The target is ferrous iron transport protein A from a Clostridiaceae bacterium.

Target sequence: MVPLTCIKPGEECKILRVVGKDNLRSHLKDMGFVPGSSIQLICANCDNVICKLKNTRIAIDQDIARKIMV

Starting binder: GVEEVRKLLKRFQRAISKALGSDSFYFSSSPKSARRIRPRDLRRFIEKARKAIRIVNRELRRDPRDRRLRQFLRMFIEFLKMLLEIRKRRQ

Here is the predicted structure of the unmutated complex.
Amino acid sequence: MVPLTCIKPGEECKILRVVGKDNLRSHLKDMGFVPGSSIQLICANCDNVICKLKNTRIAIDQDIARKIMV
Amino acid sequence: GVEEVRKLLKRFQRAISKALGSDSFYFSSSPKSARRIRPRDLRRFIEKARKAIRIVNRELRRDPRDRRLRQFLRMFIEFLKMLLEIRKRRQ
Repeated sequence: MVPLTCIKPGEECKILRVVGKDNLRSHLKDMGFVPGSSIQLICANCDNVICKLKNTRIAIDQDIARKIMV
Repeated sequence: GVEEVRKLLKRFQRAISKALGSDSFYFSSSPKSARRIRPRDLRRFIEKARKAIRIVNRELRRDPRDRRLRQFLRMFIEFLKMLLEIRKRRQ
């Protein structure tokens, strides 16, 4: 189990869980970051990750991406 | 070079976060997130993204094999796609 920040661009994986404070976890759940969902890493740099969840692109900080376990 | 482009991306992200009223950067092309951006800000962000793409392409002509510049280019292209999707949904 590794943070989303550890996978390579183009890879698709399944979310195992989301960690962090209740407000952040609830917000990420509302955006679709729930266990069992498929997520594709589109691109990343040192500050941000862009991923695709179903048909929606989501850009998040590296700090947030580290809380998504895959 | 790379540092100029990194600073450009940070300024772009701060502008989006400020427009969304958030301390953390997250940005989604979903319909719900799309409604949070004012039309004037959306136009401004599209222009900024297009300008950034031109700047990164200029830097890539000087150093075509720089992986970090290519990563920044891909990042700005994806941001532009998200902004254009939001604009389309408002029409």

All structures here, and all verdicts on whether a mutation helps, harms or leaves binding alone, are computed rather than measured.

## Variant 1: strand 1 and helix 4

The starting binder, our first parent, receives F25->Q/K81->E. On strand 1, F25 rests against target N48 and A59, while K81 on helix 4 sits near the like-charged target R57.

Predicted affinity decreases sharply, and the variant cannot be placed reliably on the target. Losing the aromatic ring may outweigh any relief of charge repulsion, but neither mutation is tested alone.

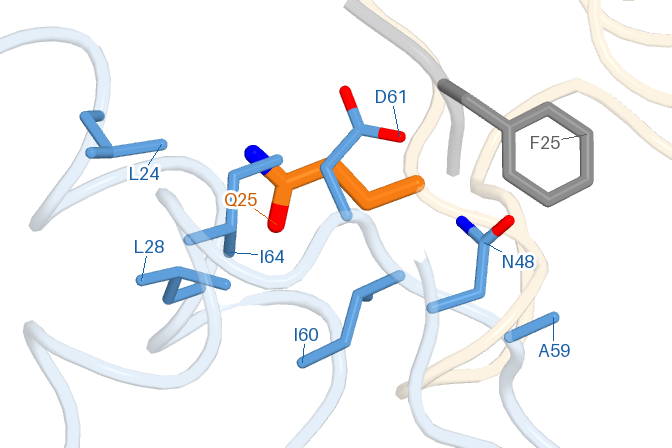
F25->Q laid onto the parent's pose near target N48, A59 and I60, with the old side chain gray, the new one orange and target residues blue. Here and below, any dashes link polar atoms that lie close in one sampled model; the text follows the consensus of the predictions, so the two can differ.

## Variant 2: around the strand pairing

Next comes K10->H/F27->M/S28->F/Q71->F. Binder K10 forms a salt bridge with target D47, and F27 pairs backbone to backbone with target A59. S28 grazes target T56, R57 and I58, and Q71 grazes target A44.

This variant ranks far worse and yields no trustworthy complex. One possibility is that a bulky ring at 28 crowds the paired strands.

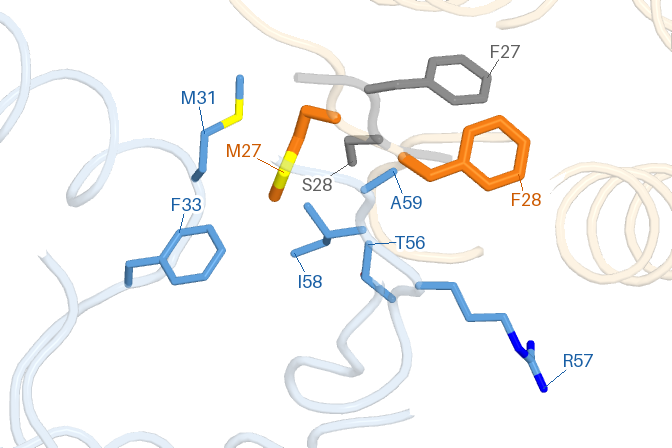
F27->M/S28->F beside target M31, R57, I58 and A59.

## Variant 3: positions 9 and 25

L9->I/F25->K alters a helix 1 leucine that brushes target N45, and the ring lying against target N48 and A59.

The predicted effect is neutral, so the parent stays. K25 contacts target D61 and I64 and makes a backbone hydrogen bond with D61, while I9 remains peripheral. Binder E85 gains a salt bridge to target R57 as K10 loses its own to D47. These exchanges may cancel, and a ring at 25 appears dispensable.

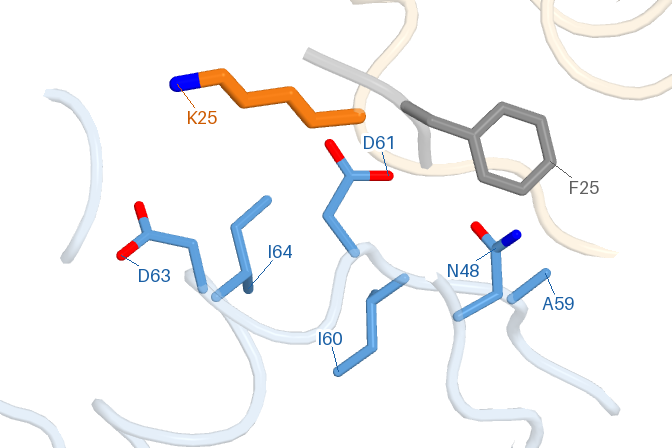
F25->K near target N48, A59, D61 and I64.

## Variant 4: the loop and helix 4

In S29->D/M75->V, the loop serine shares a backbone hydrogen bond with target R57. The helix 4 methionine spreads across target C43, A44, N45, N48 and I50.

Predicted affinity increases greatly, making this the new parent. D29 keeps the backbone pairing and adds a salt bridge, packing and another hydrogen bond with R57. V75 touches only target N45 and I50, while binder Q71 and F72 gain contacts with target N45 and C46, respectively. Charge complementarity and a closer-seated helix are both plausible causes.

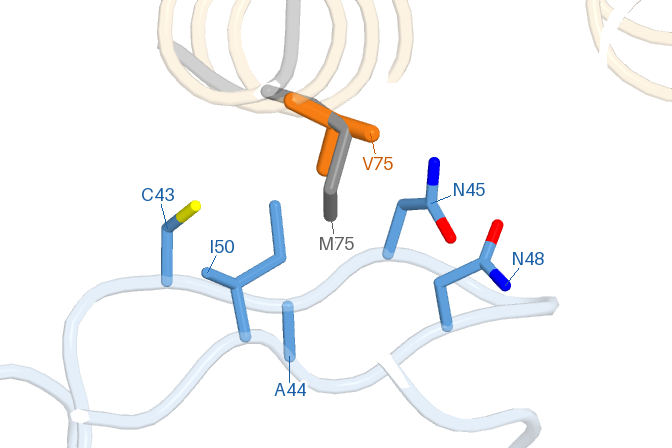
M75->V facing target C43, A44, N45, N48 and I50.

## Variant 5: positions 26 and 45

Y26->I/F45->L replaces a tyrosine lying against target H27, M31 and I64, plus a helix 3 residue with no lasting target contact.

The pair outperforms the parent in silico and is carried forward. I26 keeps those partners and adds target I60, suggesting that a branched aliphatic side chain suits this largely hydrophobic patch. L45 stays off the interface but could contribute through the binder's fold.

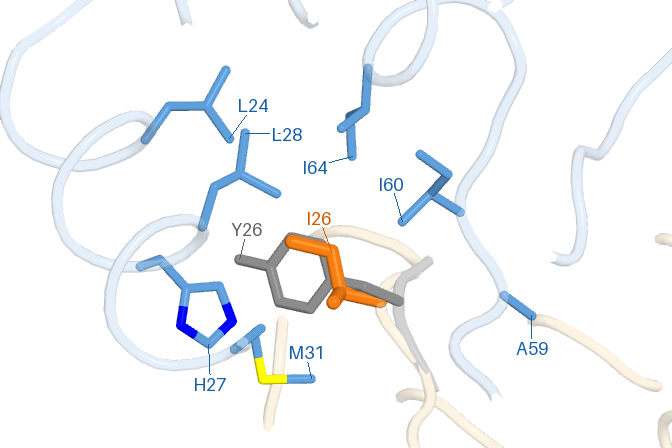
Y26->I among target H27, M31, I60 and I64.

## Variant 6: positions 27, 29 and 78

F27->M/D29->A/E78->V involves the residue paired with target A59 and two acids that form salt bridges with target R57. Binder E78 also leans on target I42, C43 and I50.

The predicted effect is strongly negative. The backbone bonds at 27 and 29 survive, and V78 still touches target C43 and I50, but both salt bridges vanish. Their loss is a likely cause, even though binder E85 picks up R57.

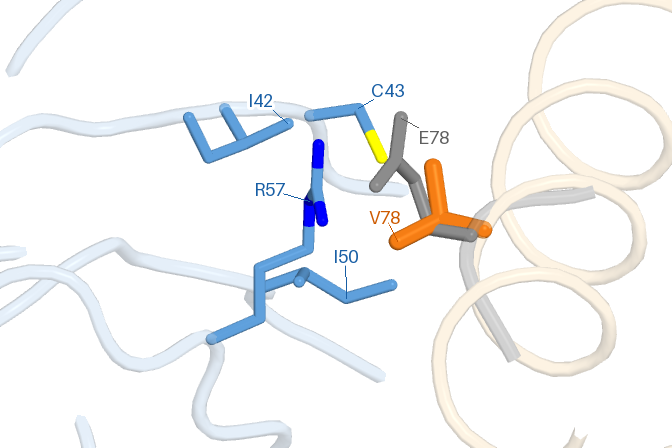
E78->V beside target I42, C43, I50 and R57.

## Variant 7: along the binder's strand

The mutations are K10->N/S24->G/F27->W/S30->R. In the parent, K10 bridges to target D47, S24 skims target I64, F27 pairs with target A59, and S30 rests on target T56.

Predicted affinity is essentially unchanged, and the parent is retained. W27 adds packing against A59, and R30 hydrogen-bonds to the backbone of target N55. The K10 salt bridge and some packing by binder F25 and I26 disappear, perhaps offsetting the gains.

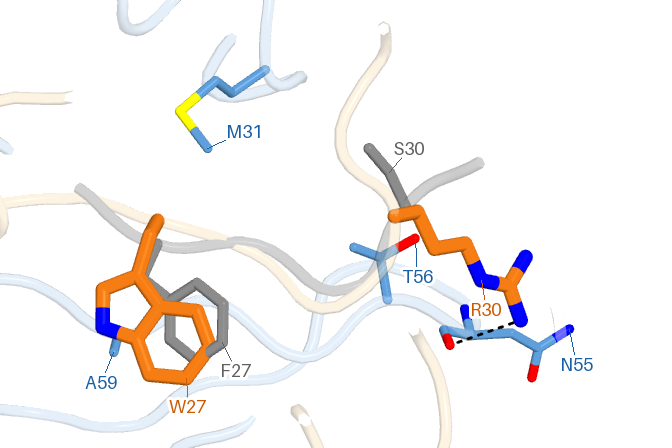
F27->W/S30->R near target M31, N55, T56 and A59.

## Variant 8: positions 28, 72 and 74

With S28->A/F72->T/R74->Q, the affected serine lightly touches target M31, T56, R57 and I58. On helix 4, F72 covers target N45 and C46, and R74 meets target C43.

This combination is expected to enhance affinity and becomes the parent. T72 hydrogen-bonds to N45, while A28 and Q74 keep their predecessors' contacts. The new bond may help, as may removing a hydroxyl from beside nonpolar M31 and I58.

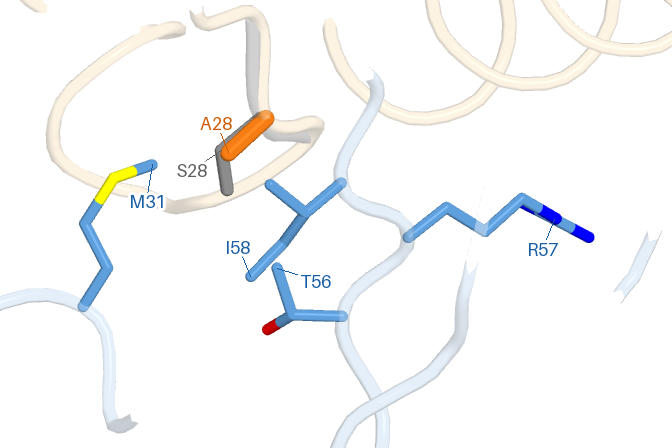
S28->A next to target M31, T56, R57 and I58.

## Variant 9: positions 29, 30 and 75

D29->S/S30->D/V75->L shifts the loop's acid from its salt bridge with target R57 to a position that just reaches target T56. Binder V75 sits against target N45 and I50.

The variant underperforms badly in silico. S29 keeps the hydrogen bonds, but D30 merely leans on T56 and does not replace the salt bridge. L75 adds target C43 and N48, while binder T72 loses its bond to N45. A misplaced charge, excess bulk or both could be responsible.

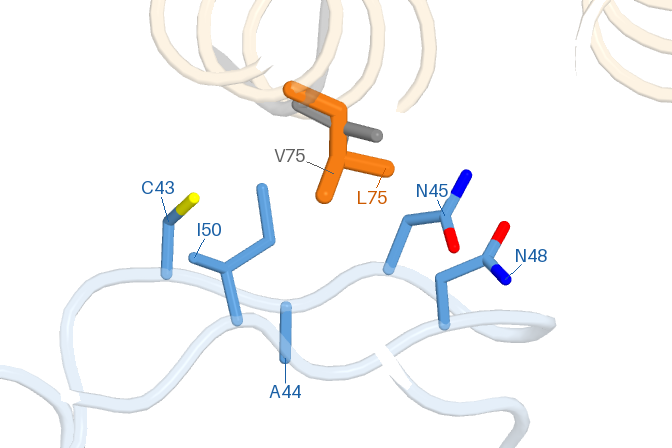
V75->L against target C43, N45, N48 and I50.

## Variant 10: positions 29 and 75

D29->R/V75->I reverses the charge paired with target R57 and enlarges the residue touching target N45 and I50.

A large drop in affinity is predicted. R29 retains the backbone pairing and bonds to the backbone of target N55, but puts a positive charge where the salt bridge was. I75 reaches the same target residues as the original methionine, while binder E78 loses target I42 and C43. Broader contact at 75 may come at its neighbors' expense, though the charge reversal could explain the drop alone.

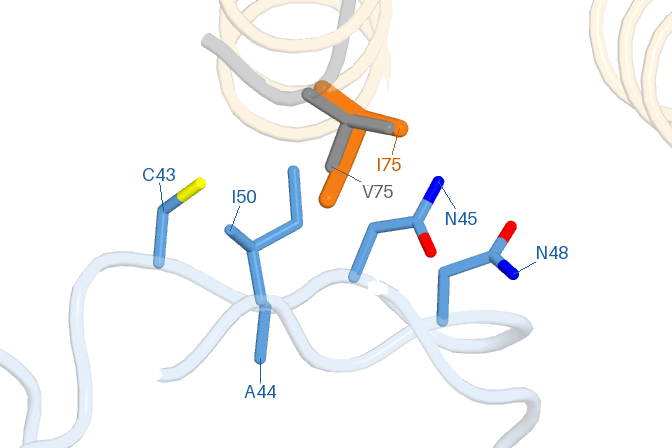
V75->I against target C43, A44, N45, N48 and I50.

## Variant 11: positions 27 and 89

F27->L/R89->M changes the backbone partner of target A59 and a helix 4 arginine at the fringe of target N55 and T56.

It ranks level with the parent, which remains in place. L27 preserves the pairing, and M89 makes no persistent contact. Position 27 seems to work mainly through its backbone, which would explain its tolerance of different hydrophobic side chains.

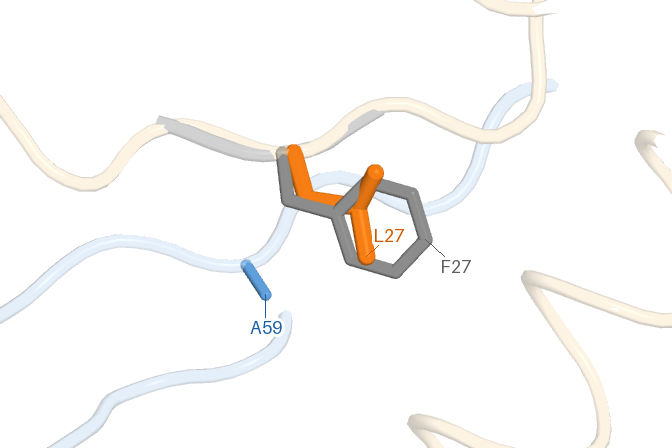
F27->L opposite target A59.

## Variant 12: positions 6 and 28

Before R6->Q/A28->M, the helix 1 arginine contacts target C46 and forms a salt bridge with target D47. The alanine only skims target M31, T56, R57 and I58.

These mutations are expected to reduce affinity. Q6 loses the salt bridge and scarcely reaches C46. M28 presses on target M31, T56 and I58, but binder I26 loses target H27. Filling this space either fails to repay the lost charge pair or itself disturbs the strand.

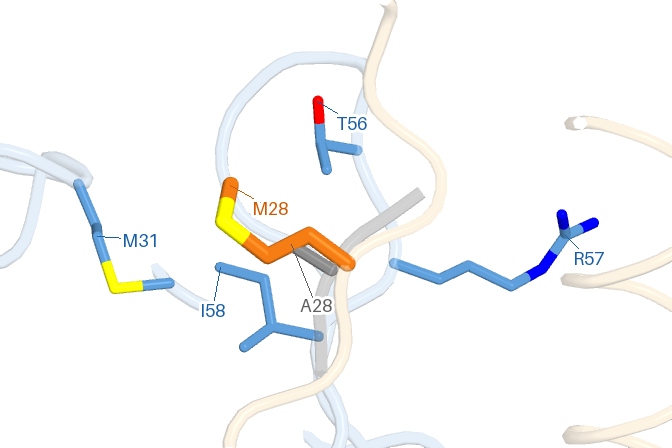
M28, from A28->M, near target M31, T56, R57 and I58.

## Variant 13: helices 1 and 4

Now consider E3->A/L9->S/T72->F/E78->T. Binder E3 is off the interface, L9 touches target D47, and T72 hydrogen-bonds to target N45. E78 contacts target I42, C43 and I50 and bridges to R57.

The predicted effect is positive, and the variant takes over as parent. The restored F72 covers target N45 and C46, T78 keeps C43 and I50, A3 stays clear and S9 makes only glancing contact. The contacts do not clearly explain the gain, but the salt bridge from 78 appears expendable with D29 present.

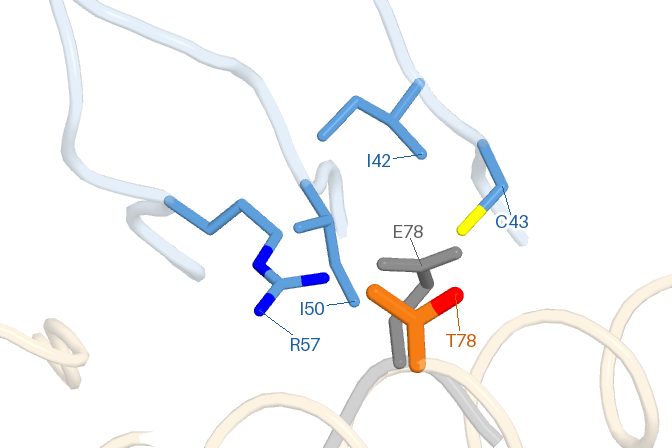
E78->T near target I42, C43, I50 and R57.

## Variant 14: positions 24 and 68

S24->E/R68->A changes a loop residue and a helix 4 residue, neither in regular contact with the target.

The design ranks much worse and docks in a different pose. There, E24 touches target I42 and forms salt bridges with target K52 and R57, while A68 grazes target A59. The added acid may draw the binder into a competing, poorer arrangement.

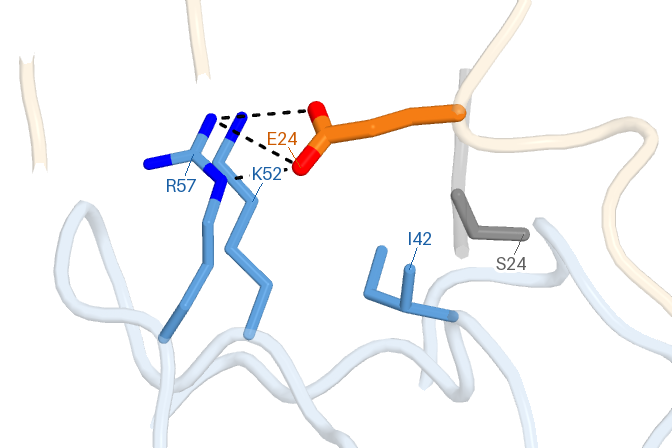
S24->E, with the old binder laid onto the new pose, near target I42, K52 and R57.

## Variant 15: positions 36 and 70

R36->K/R70->Q substitutes arginines on helices 2 and 4 that have no stable target partners.

Predicted affinity holds steady, so the parent is kept. Neither replacement engages the target, consistent with mild changes outside the interface.

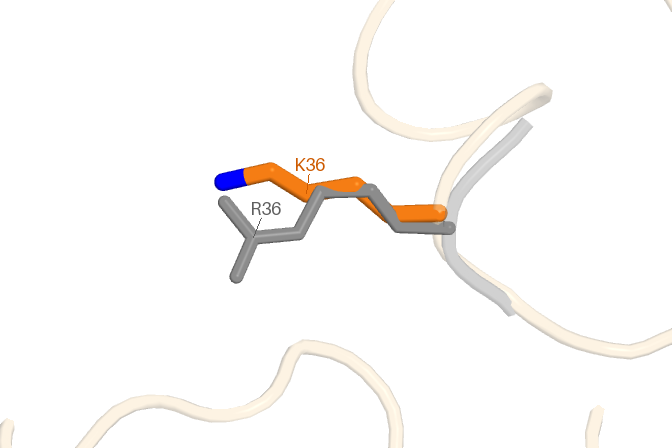
R36->K, with no target residue close enough to be drawn.

## Variant 16: the strand, loop and helix 4

In F27->W/D29->L/M82->E/R89->K, the parent's F27 pairs with target A59 and D29 grips target R57. M82 nestles against target I50, R57 and I58, and R89 brushes target N55.

Predicted affinity decreases steeply, and no dependable binding mode emerges. Because W27 was tolerated in variant 7, the likelier causes are losing the aspartate and putting a charge against the target's isoleucines.

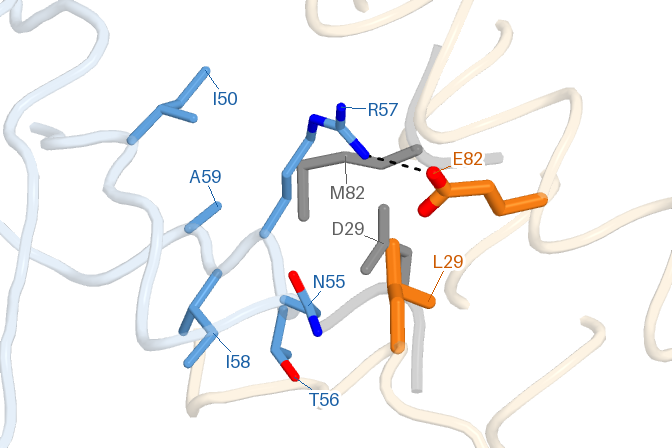
D29->L/M82->E near target I50, R57 and I58.

## What the target favors

Variant 13 is the best design overall, ranking far above the start with a confidently predicted interface. It accumulates the mutations of variants 4, 5, 8 and 13, with position 72 returning to phenylalanine.

Final binder: GVAEVRKLSKRFQRAISKALGSDSFIFADSPKSARRIRPRDLRRLIEKARKAIRIVNRELRRDPRDRRLRQFLQVFITFLKMLLEIRKRRQ

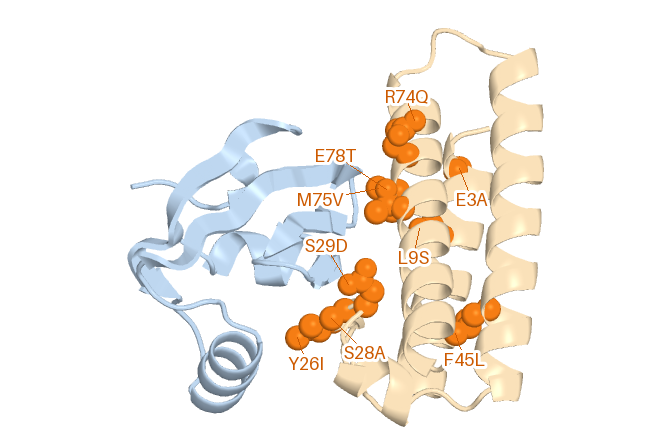
The final complex, with the target pale blue, the binder pale orange and side chains that differ from the start as orange spheres.

The predictions favor a binder whose backbone at 27 and 29 pairs with target A59 and R57, with aspartate at 29 supplying a salt bridge. Every variant that removes this aspartate ranks far worse, although always alongside other mutations. Along the strand, they favor isoleucine at 26 against target M31, I60 and I64, a hydrophobic residue at 27 and a small one at 28.

On helix 4, the preferred arrangement has compact V75 and T78 over target C43, A44, N45 and I50, with F72 on target N45 and C46. Hydrophobic F79 and M82 cover target I50, I58 and A59 between them. From helix 1, R6 offers a positive charge to target D47, and Q13 hydrogen-bonds to target N48.

The same predictions, all drawn from combined mutations, argue against bulk at 28, anything larger than valine at 75, loss of the charge at 6, and acids at 24 or 82.